Researcher: The target is a phosphopantetheine-binding protein from Actinomycetes: MTNGAVQGVSAIPGERELRLLLAAPLELAEPAELDADANLVLLGLSSLEIMRMVGRWNKAGIPADFEALIEVPTLRAWVTYFAGLETSR

The starting antibody Fv, numbered sequentially along each chain, is: VH: QVQLVQSGAEVKKPGSSVKVSCKASGGTLSDYYVSWVRQAPGQGLEYLGYILFELSIPNYNEKFKGRVTITADKSTSTAYMELSSLRSEDTAVYYCARPLPPSEGGGPGIYVWGQGTMVTVSS VL: DVVMTQSPLSLPVTLGQPASISCRSSQSLLDSYGLLFLNWFQQRPGQSPRRLIYKGSNRVSGVPDRFSGSGSGTDFTLKISRVEAEDVGVYYCMQNLDSPRTFGQGTKLEIK

This is the structural model for those sequences.
């Protein structure tokens, strides 16, 4: 681990990481096949699980916001959201 | 065909630790989470946690946090579960499991399971 | 943790007759979007568990339609309309609303 992480972005999840992180709560057999536009809540991602994910991100120094993630609960929107966190830092 | 082969049965004293291995053959773990579940004699199933194998990111049942450690060894396609400060109520069969996708003959909600590892804790 | 309580723990059934298994959770499994986070698993003798029902009432692909799930809030039921010999095994309810996922004690279904 380098001092201060590579360009301040090493902890922010990209699409591949988000697909893997969603695999267990959604019980995805093939996370690469998750439809990026599918509603994660309708697929079975509970609000409690989202709050736990947000909690873990905040503990890791990633300022994830629960309200932002639940507003458009899709992989595509989450990828865009986290990418925006990288650029606004 | 993917198989999950677990390490052999163990007899342990209270206060000691056990480390159970779960090795994939005929397939990979890298794109999957690996769950650890136990079943005490005459009891139902209980989740210990899981690990996102490629990322080496574990998630633990809070009941066992501080006593359970789940790890991944990518070079050998092996997941490990270590339970410390063993008590008699930890006597159980311990299972690992990973999703079995349609491409491997499975589908949604279907898992390949290890054969189980009996851990007996007695003084 | 969410406690899941099943009844009965042992269920002898005559072949061809219906069976009903109850499950109660210590807290509501209905999320703010109206989805139920209740699942049913079957473990046949000598086999790994398999999921039968998810989200309260949805059958997993390949599960016979004689299996049905119902219920709301904290009270749930798995029904088998006509028990067949292959249905022998232990049935578990499981919640996945809150971490960790927790299972009921199991109901052993036997042909009498």
């Amino acid at each position: 681990m380098t001092n201060g992480a590579v360009q301040g972005v090493s902890a922010i999840p990209g699409e591949r990481e988000l697909r893997l992180l969603l695999a267990a709560p959604l019980e995805l057999a093939e996370p690469a096949e998750l439809d990026a536009d599918a509603n994660l809540v309708l697929l079975g991602l509970s609000s409690l699980e989202i709050m736990r994910m947000v909690g873990r991100w905040n503990k890791a120094g990633i300022p994830a916001d629960f309200e932002a993630l639940i507003e458009v609960p899709t992989l595509r929107a989450w990828v865009t959201y986290f990418a925006g966190l990288e650029t606004s830092r | 065909q993917v198989q999950l082969v677990q390490s052999g049965a163990e007899v342990k004293k209270p206060g000691s630790s056990v480390k159970v291995s779960c090795k994939a053959s005929g397939g990979t773990l890298s794109d999957y989470y690996v769950s650890w579940v136990r079943q005490a004699p005459g009891q139902g199933l209980e989740y210990l946690g899981y690990i996102l194998f490629e990322l080496s990111i574990p998630n633990y049942n809070e009941k066992f946090k501080g006593r359970v450690t789940i790890t991944a060894d990518k070079s050998t396609s092996t997941a490990y579960m270590e339970l410390s400060s063993l008590r008699s109520e930890d006597t159980a069969v311990y299972y690992c499991a990973r999703p079995l996708p349609p491409s491997e003959g499975g589908g949604p909600g279907i898992y390949v399971w290890g054969q189980g590892t009996m851990v007996t804790v007695s003084s | 943790d969410v406690v899941m309580t099943q009844s009965p723990l042992s269920l002898p059934v005559t072949l061809g007759q219906p069976a009903s298994i109850s499950c109660r959770s210590s807290q509501s499994l209905l999320d703010s979007y109206g989805l139920l986070f209740l699942n049913w698993f079957q473990q046949r003798p000598g086999q790994s568990p398999r999921r039968l029902i998810y989200k309260g009432s949805n059958r997993v692909s390949g599960v016979p339609d004689r299996f049905s799930g119902s219920g709301s809030g904290t009270d749930f039921t798995l029904k088998i309309s006509r028990v067949e010999a292959e249905d022998v095994g232990v049935y578990y309810c499981m919640q996945n609303l809150d971490s960790p996922r927790t299972f009921g004690q199991g109901t052993k279904l036997e042909i009498k």

Modeller: All structures and binding outcomes here are computed predictions, not measurements.

Researcher: Would VH D31G outcompete the starting design for the target?

Modeller: Plausibly not; they are predicted to be evenly matched. The aspartate only grazes target L20 and P31, as does the glycine, so little seems to be at stake. The starting design remains the incumbent.

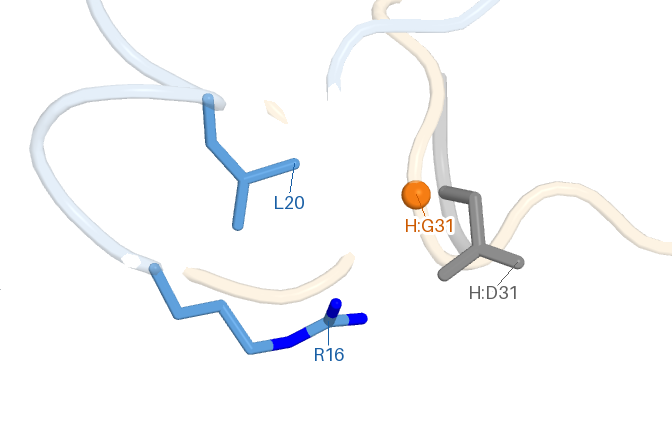
VH D31G near target R16 and L20, with the old side chain gray, the new one orange and target residues blue. Only one of the repeated predictions is pictured each time, with dashes for its possible hydrogen bonds; a bond that most other predictions lack is treated as absent in the text.

Researcher: Does VH S103T + VL L97N improve binding?

Modeller: No, predicted binding is worse. VH S103 hydrogen-bonds to target E30, while VL L97 rests against target L48 and makes a backbone hydrogen bond to S46. The candidate has no reliable pose. Polar asparagine may suit a leucine neighbour poorly, but either change could be responsible.

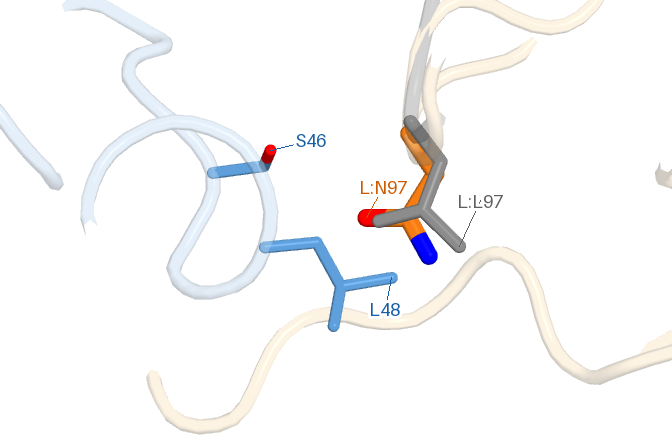
VL L97N beside target S46 and L48.

Researcher: If the incumbent acquires VH Y33L + VH Y50I, which way does binding move?

Modeller: Sharply downward, in the prediction. VH Y33 lies against target A23, A24 and E27, and VH Y50 also covers A24. Small helical alanines leave room for broad rings, which branched side chains may replace badly, though the candidate cannot be placed with confidence.

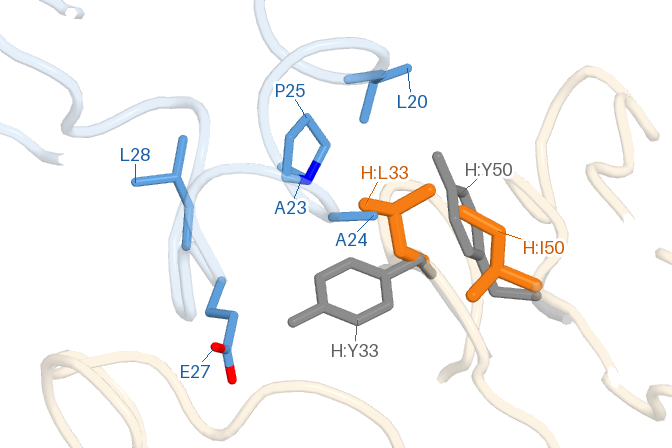
VH Y33L + VH Y50I overlaid on the incumbent's pose, near target A23, A24 and E27.

Researcher: Tell me whether VH Y33L alone binds better or worse than the incumbent.

Modeller: Far worse, as modelled, again without a dependable pose. Replacing this tyrosine is damaging even with VH Y50 intact, perhaps because leucine cannot reproduce its fit over target A23, A24 and E27.

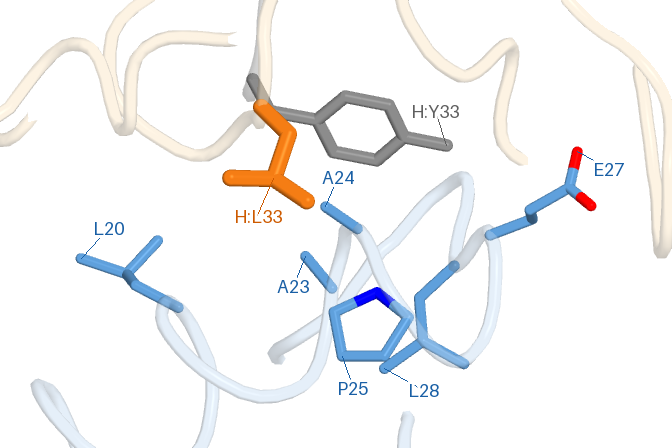
VH Y33L overlaid on the incumbent's pose, near target A23, A24 and E27.

Researcher: Would VH E54L + VL F37G outcompete the incumbent?

Modeller: No, it is expected to lose heavily. VH E54 touches target L20, and VL F37 covers the target loop at G44, L45 and S46. Glycine removes that ring and adds flexibility, a plausible cost, but the pose is uncertain and the two changes cannot be separated.

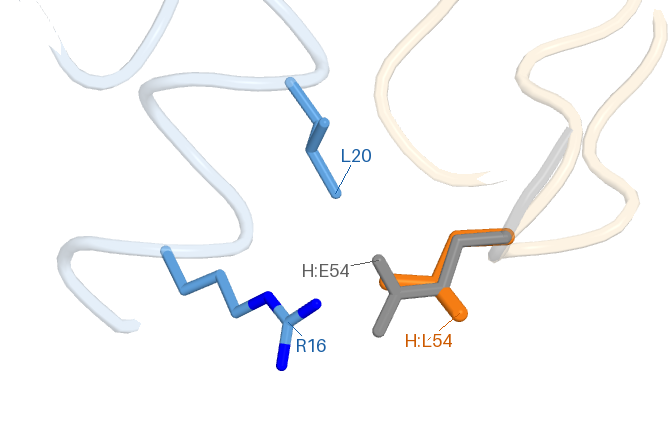
VH E54L beside target R16 and L20.

Researcher: Does VH Y33F make the antibody bind better?

Modeller: No, computed binding is far worse, and no clear pose emerges. Phenylalanine keeps the ring, so the hydroxyl appears to matter. The tyrosine's contacts with target A23, A24 and E27 show only packing and do not explain why.

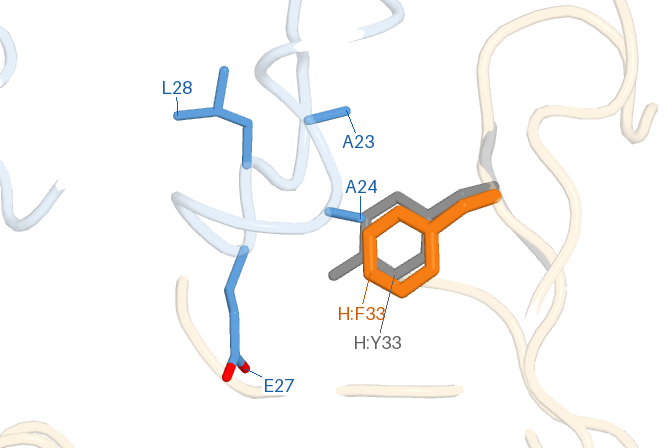
VH Y33F beside target A23, A24, E27 and L28.

Researcher: Suppose the incumbent takes on VL L35N. Where does binding go?

Modeller: Upward, the prediction says. Leucine only brushes target V41 and L42, whereas asparagine hydrogen-bonds to the V41 backbone. Backbone groups near a helix end often have bonding capacity to spare, which may explain why a small amide suits this spot. This candidate becomes the incumbent.

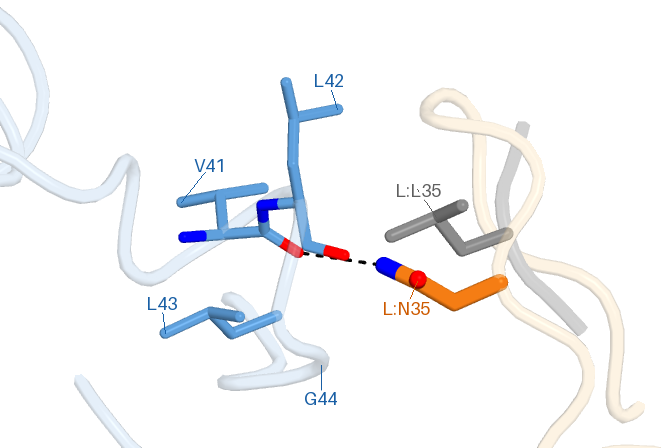
VL L35N beside target V41, L42, L43 and G44.

Researcher: Does VL R101Y leave binding better or worse?

Modeller: Much worse, by prediction. The arginine lies against target E27, forms a salt bridge with it and hydrogen-bonds to the target A24 backbone. The candidate has no trustworthy pose, but neutral tyrosine cannot supply that charge pairing, a likely reason for the drop.

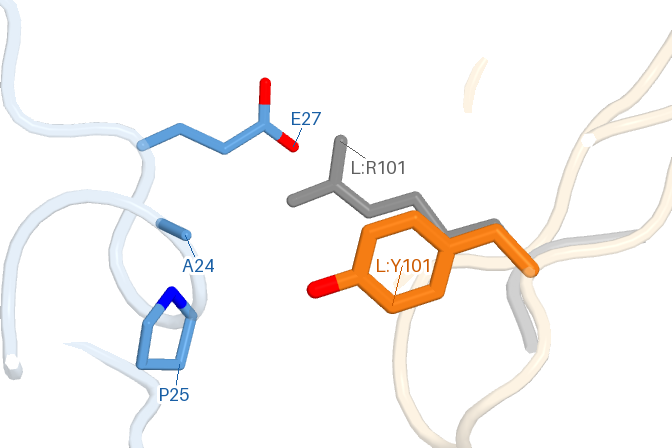
VL R101Y overlaid on the incumbent's pose, near target A24, P25 and E27.

Researcher: Would VL F37Y + VL D98E beat the incumbent?

Modeller: No, it is predicted to lose. VL Y37 keeps the packing against target G44 and S46 and adds a hydrogen bond to the G44 backbone. However, VL E98 retains only the contact with target L48, losing the salt bridge to R52, and VL S99 loses its backbone hydrogen bond and packing with that arginine. The longer acid may disturb this network, although neither change is seen alone.

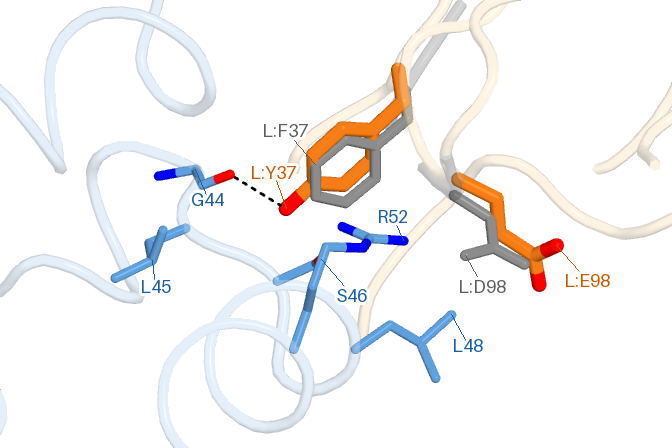
VL F37Y + VL D98E beside target G44, S46, L48 and R52.

Researcher: Does VL K55R strengthen binding?

Modeller: No, modelled binding weakens. Lysine and arginine both carry a positive charge and both hydrogen-bond to the backbone of target L43, so the contacts leave this loss unexplained.

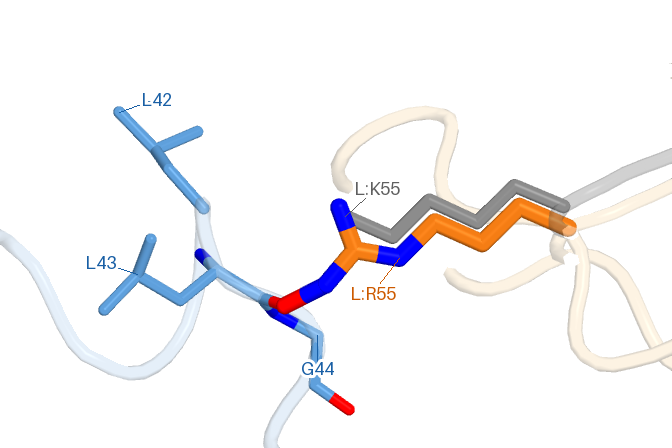
VL K55R beside target L42, L43 and G44.

Researcher: If the incumbent acquires VH L55R, which direction does binding take?

Modeller: Steeply downward, as computed. The leucine sits against E17, L20 and L21 on a target helix. Arginine might seem a partner for that glutamate, but it also brings a charge to two hydrophobic leucines. That mismatch is only an inference, since the candidate's placement is unresolved.

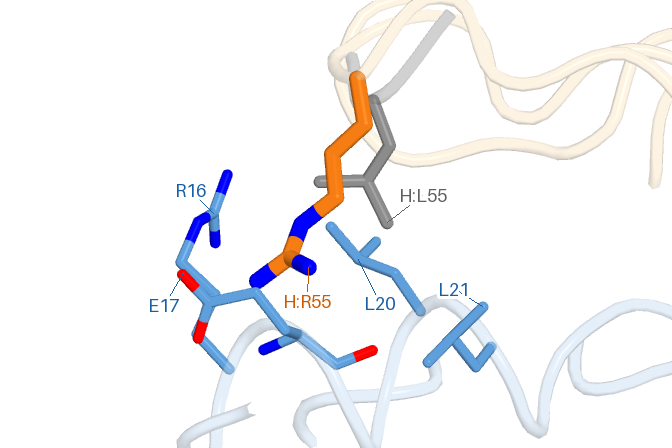
VH L55R overlaid on the incumbent's pose, near target R16, E17, L20 and L21.

Researcher: Tell me whether VH L55N comes out better or worse.

Modeller: Worse in predicted binding, though less severely than arginine. Asparagine is close to leucine in size, yet it only skims target E17 and L20 and loses L21. This patch seems to prefer a nonpolar partner.

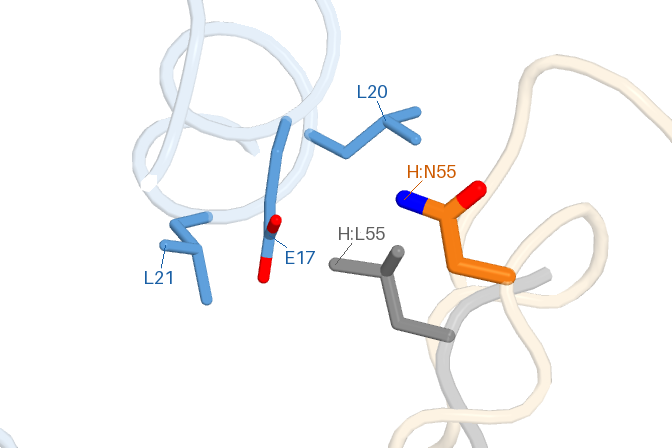
VH L55N beside target E17, L20 and L21.

Researcher: Would VH D31M + VL N35I outcompete the incumbent?

Modeller: No, it is expected to fall behind. In this incumbent VH D31 forms a salt bridge with target R16, while methionine merely grazes target L20 and P31. VL I35 exchanges the hydrogen bond to the target V41 backbone for packing against L42. Either lost polar contact could contribute, and the result fits asparagine's earlier advantage over leucine.

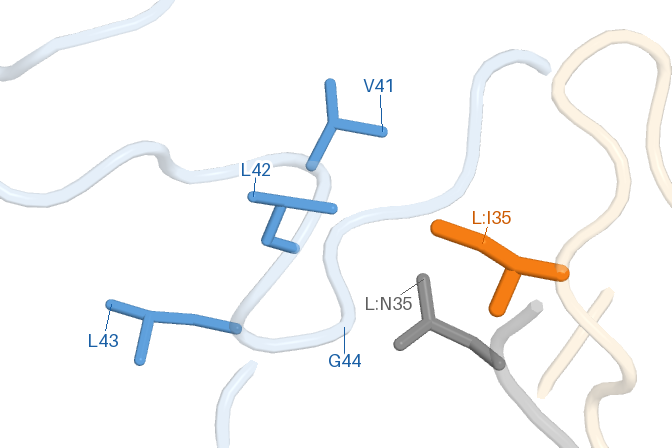
VL N35I beside target V41, L42, L43 and G44.

Researcher: Does VH Y32F + VH L52V improve binding?

Modeller: Yes, predicted binding rises greatly. VH residue 32 hardly reaches target A29 with either ring. At VH 52, leucine's contact with target L21 gives way to valine's with L20, and VH I57 now settles against target L21. The smaller residue may let this loop fit the helix more snugly, but the gain belongs to the pair. Both changes enter the incumbent.

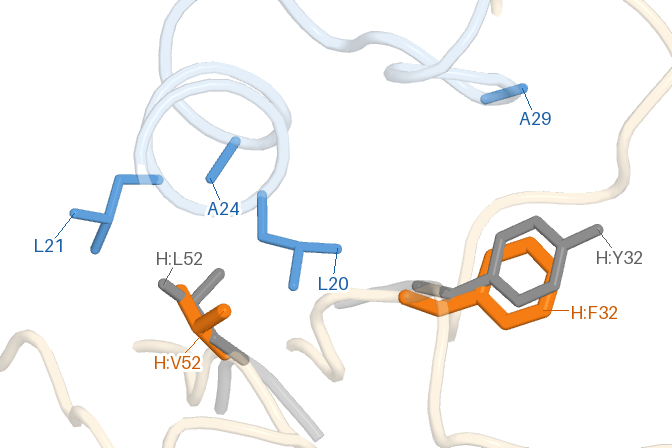
VH Y32F + VH L52V near target L20, L21, A24 and A29.

Researcher: With VH L55F + VH I57A added, which way would binding move?

Modeller: Downward, in the model. VH F55 still meets target E17 and L20 but not L21, and VH A57 scarcely reaches that leucine. VL R101 also stops packing against target E27. New contacts from VH V52 to target L21 and VH E54 to target R16 apparently do not compensate.

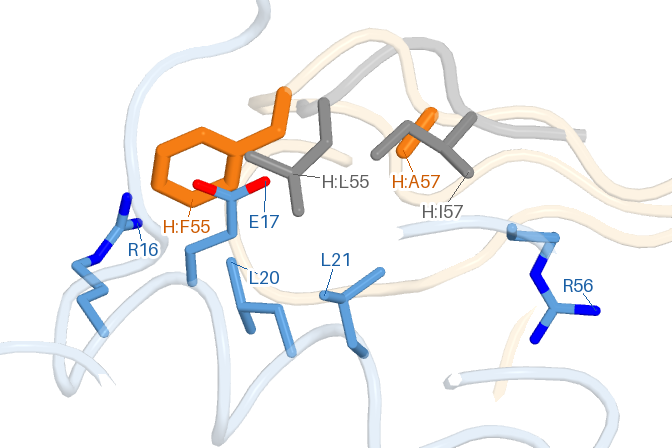
VH L55F + VH I57A near target R16, E17, L20 and L21.

Researcher: Is VH F32T + VH S103H better or worse than the incumbent?

Modeller: Better, according to the prediction. VH S103 has only a glancing contact with target E30 in this incumbent, whereas histidine both hydrogen-bonds to it and lies against it. VH T32 makes no steady contact, giving up a faint one with target A29, and VH D31 loses its salt bridge to target R16. Histidine's longer reach is a plausible source of the gain, though it is not isolated. Both changes are carried forward.

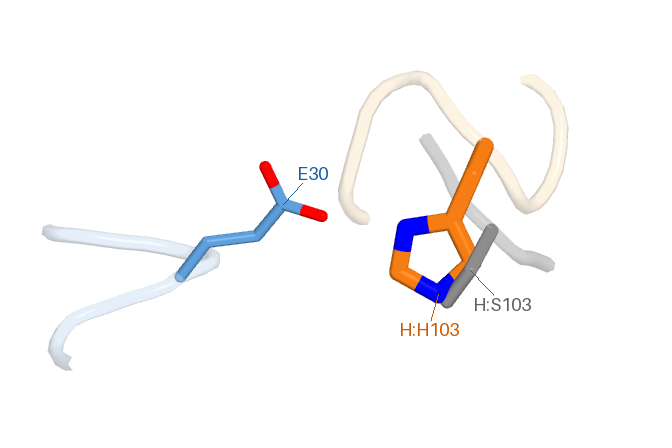
VH S103H beside target E30.

Researcher: Would VH E54M + VH L55Y outcompete the incumbent?

Modeller: No, it is predicted to lose. VH residue 54 shifts from target L20 to R16, and VH Y55 covers target R16, E17 and L20 but misses L21. VH D31 regains its salt bridge and VH V52 picks up target L21, yet VH P99 loses target A29, VL F37 loses target S46, and VL N96 loses a hydrogen bond to target E27. The bulkier loop may nudge the wider interface out of register.

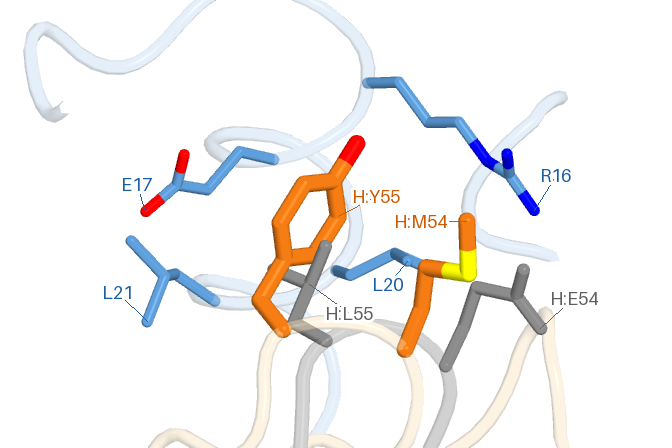
VH E54M + VH L55Y near target R16, E17, L20 and L21.

Researcher: Which design ranks highest overall?

Modeller: The one carrying VH Y32T + VH L52V + VH S103H + VL L35N. It is predicted to bind far better than the start, with a confidently modelled interface: VH: QVQLVQSGAEVKKPGSSVKVSCKASGGTLSDTYVSWVRQAPGQGLEYLGYIVFELSIPNYNEKFKGRVTITADKSTSTAYMELSSLRSEDTAVYYCARPLPPHEGGGPGIYVWGQGTMVTVSS VL: DVVMTQSPLSLPVTLGQPASISCRSSQSLLDSYGNLFLNWFQQRPGQSPRRLIYKGSNRVSGVPDRFSGSGSGTDFTLKISRVEAEDVGVYYCMQNLDSPRTFGQGTKLEIK

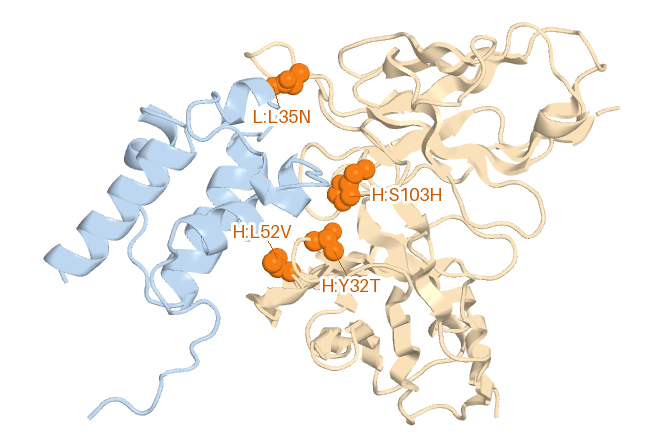
The whole final complex, with the target pale blue, the binder pale orange and side chains that differ from the start as orange spheres.

Researcher: What does this target want from a binder?

Modeller: The predictions favor tyrosine at VH 33 over target A23 and A24, with VH Y50 alongside, and arginine at VL 101 facing target E27. That glutamate also pairs with VL R51 and takes hydrogen bonds from VH Y111 and VL N96. Over target L20 and L21, they favor aliphatic side chains: leucine at VH 55 and, on evidence from paired changes, valine at VH 52 and isoleucine at VH 57.

Elsewhere, they favor a small amide at VL 35 for the target V41 backbone. Paired changes also point to histidine at VH 103 for target E30, a ring at VL 37 over target G44 and S46, leucine at VL 97 against target L48, and aspartate at VL 98 for target R52.

They argue against charged, polar or aromatic replacements at VH 55, and against removing the charge at VL 101. Similar chemistry is no guarantee either: VL K55R lowers predicted binding, and VH Y33F lowers it greatly.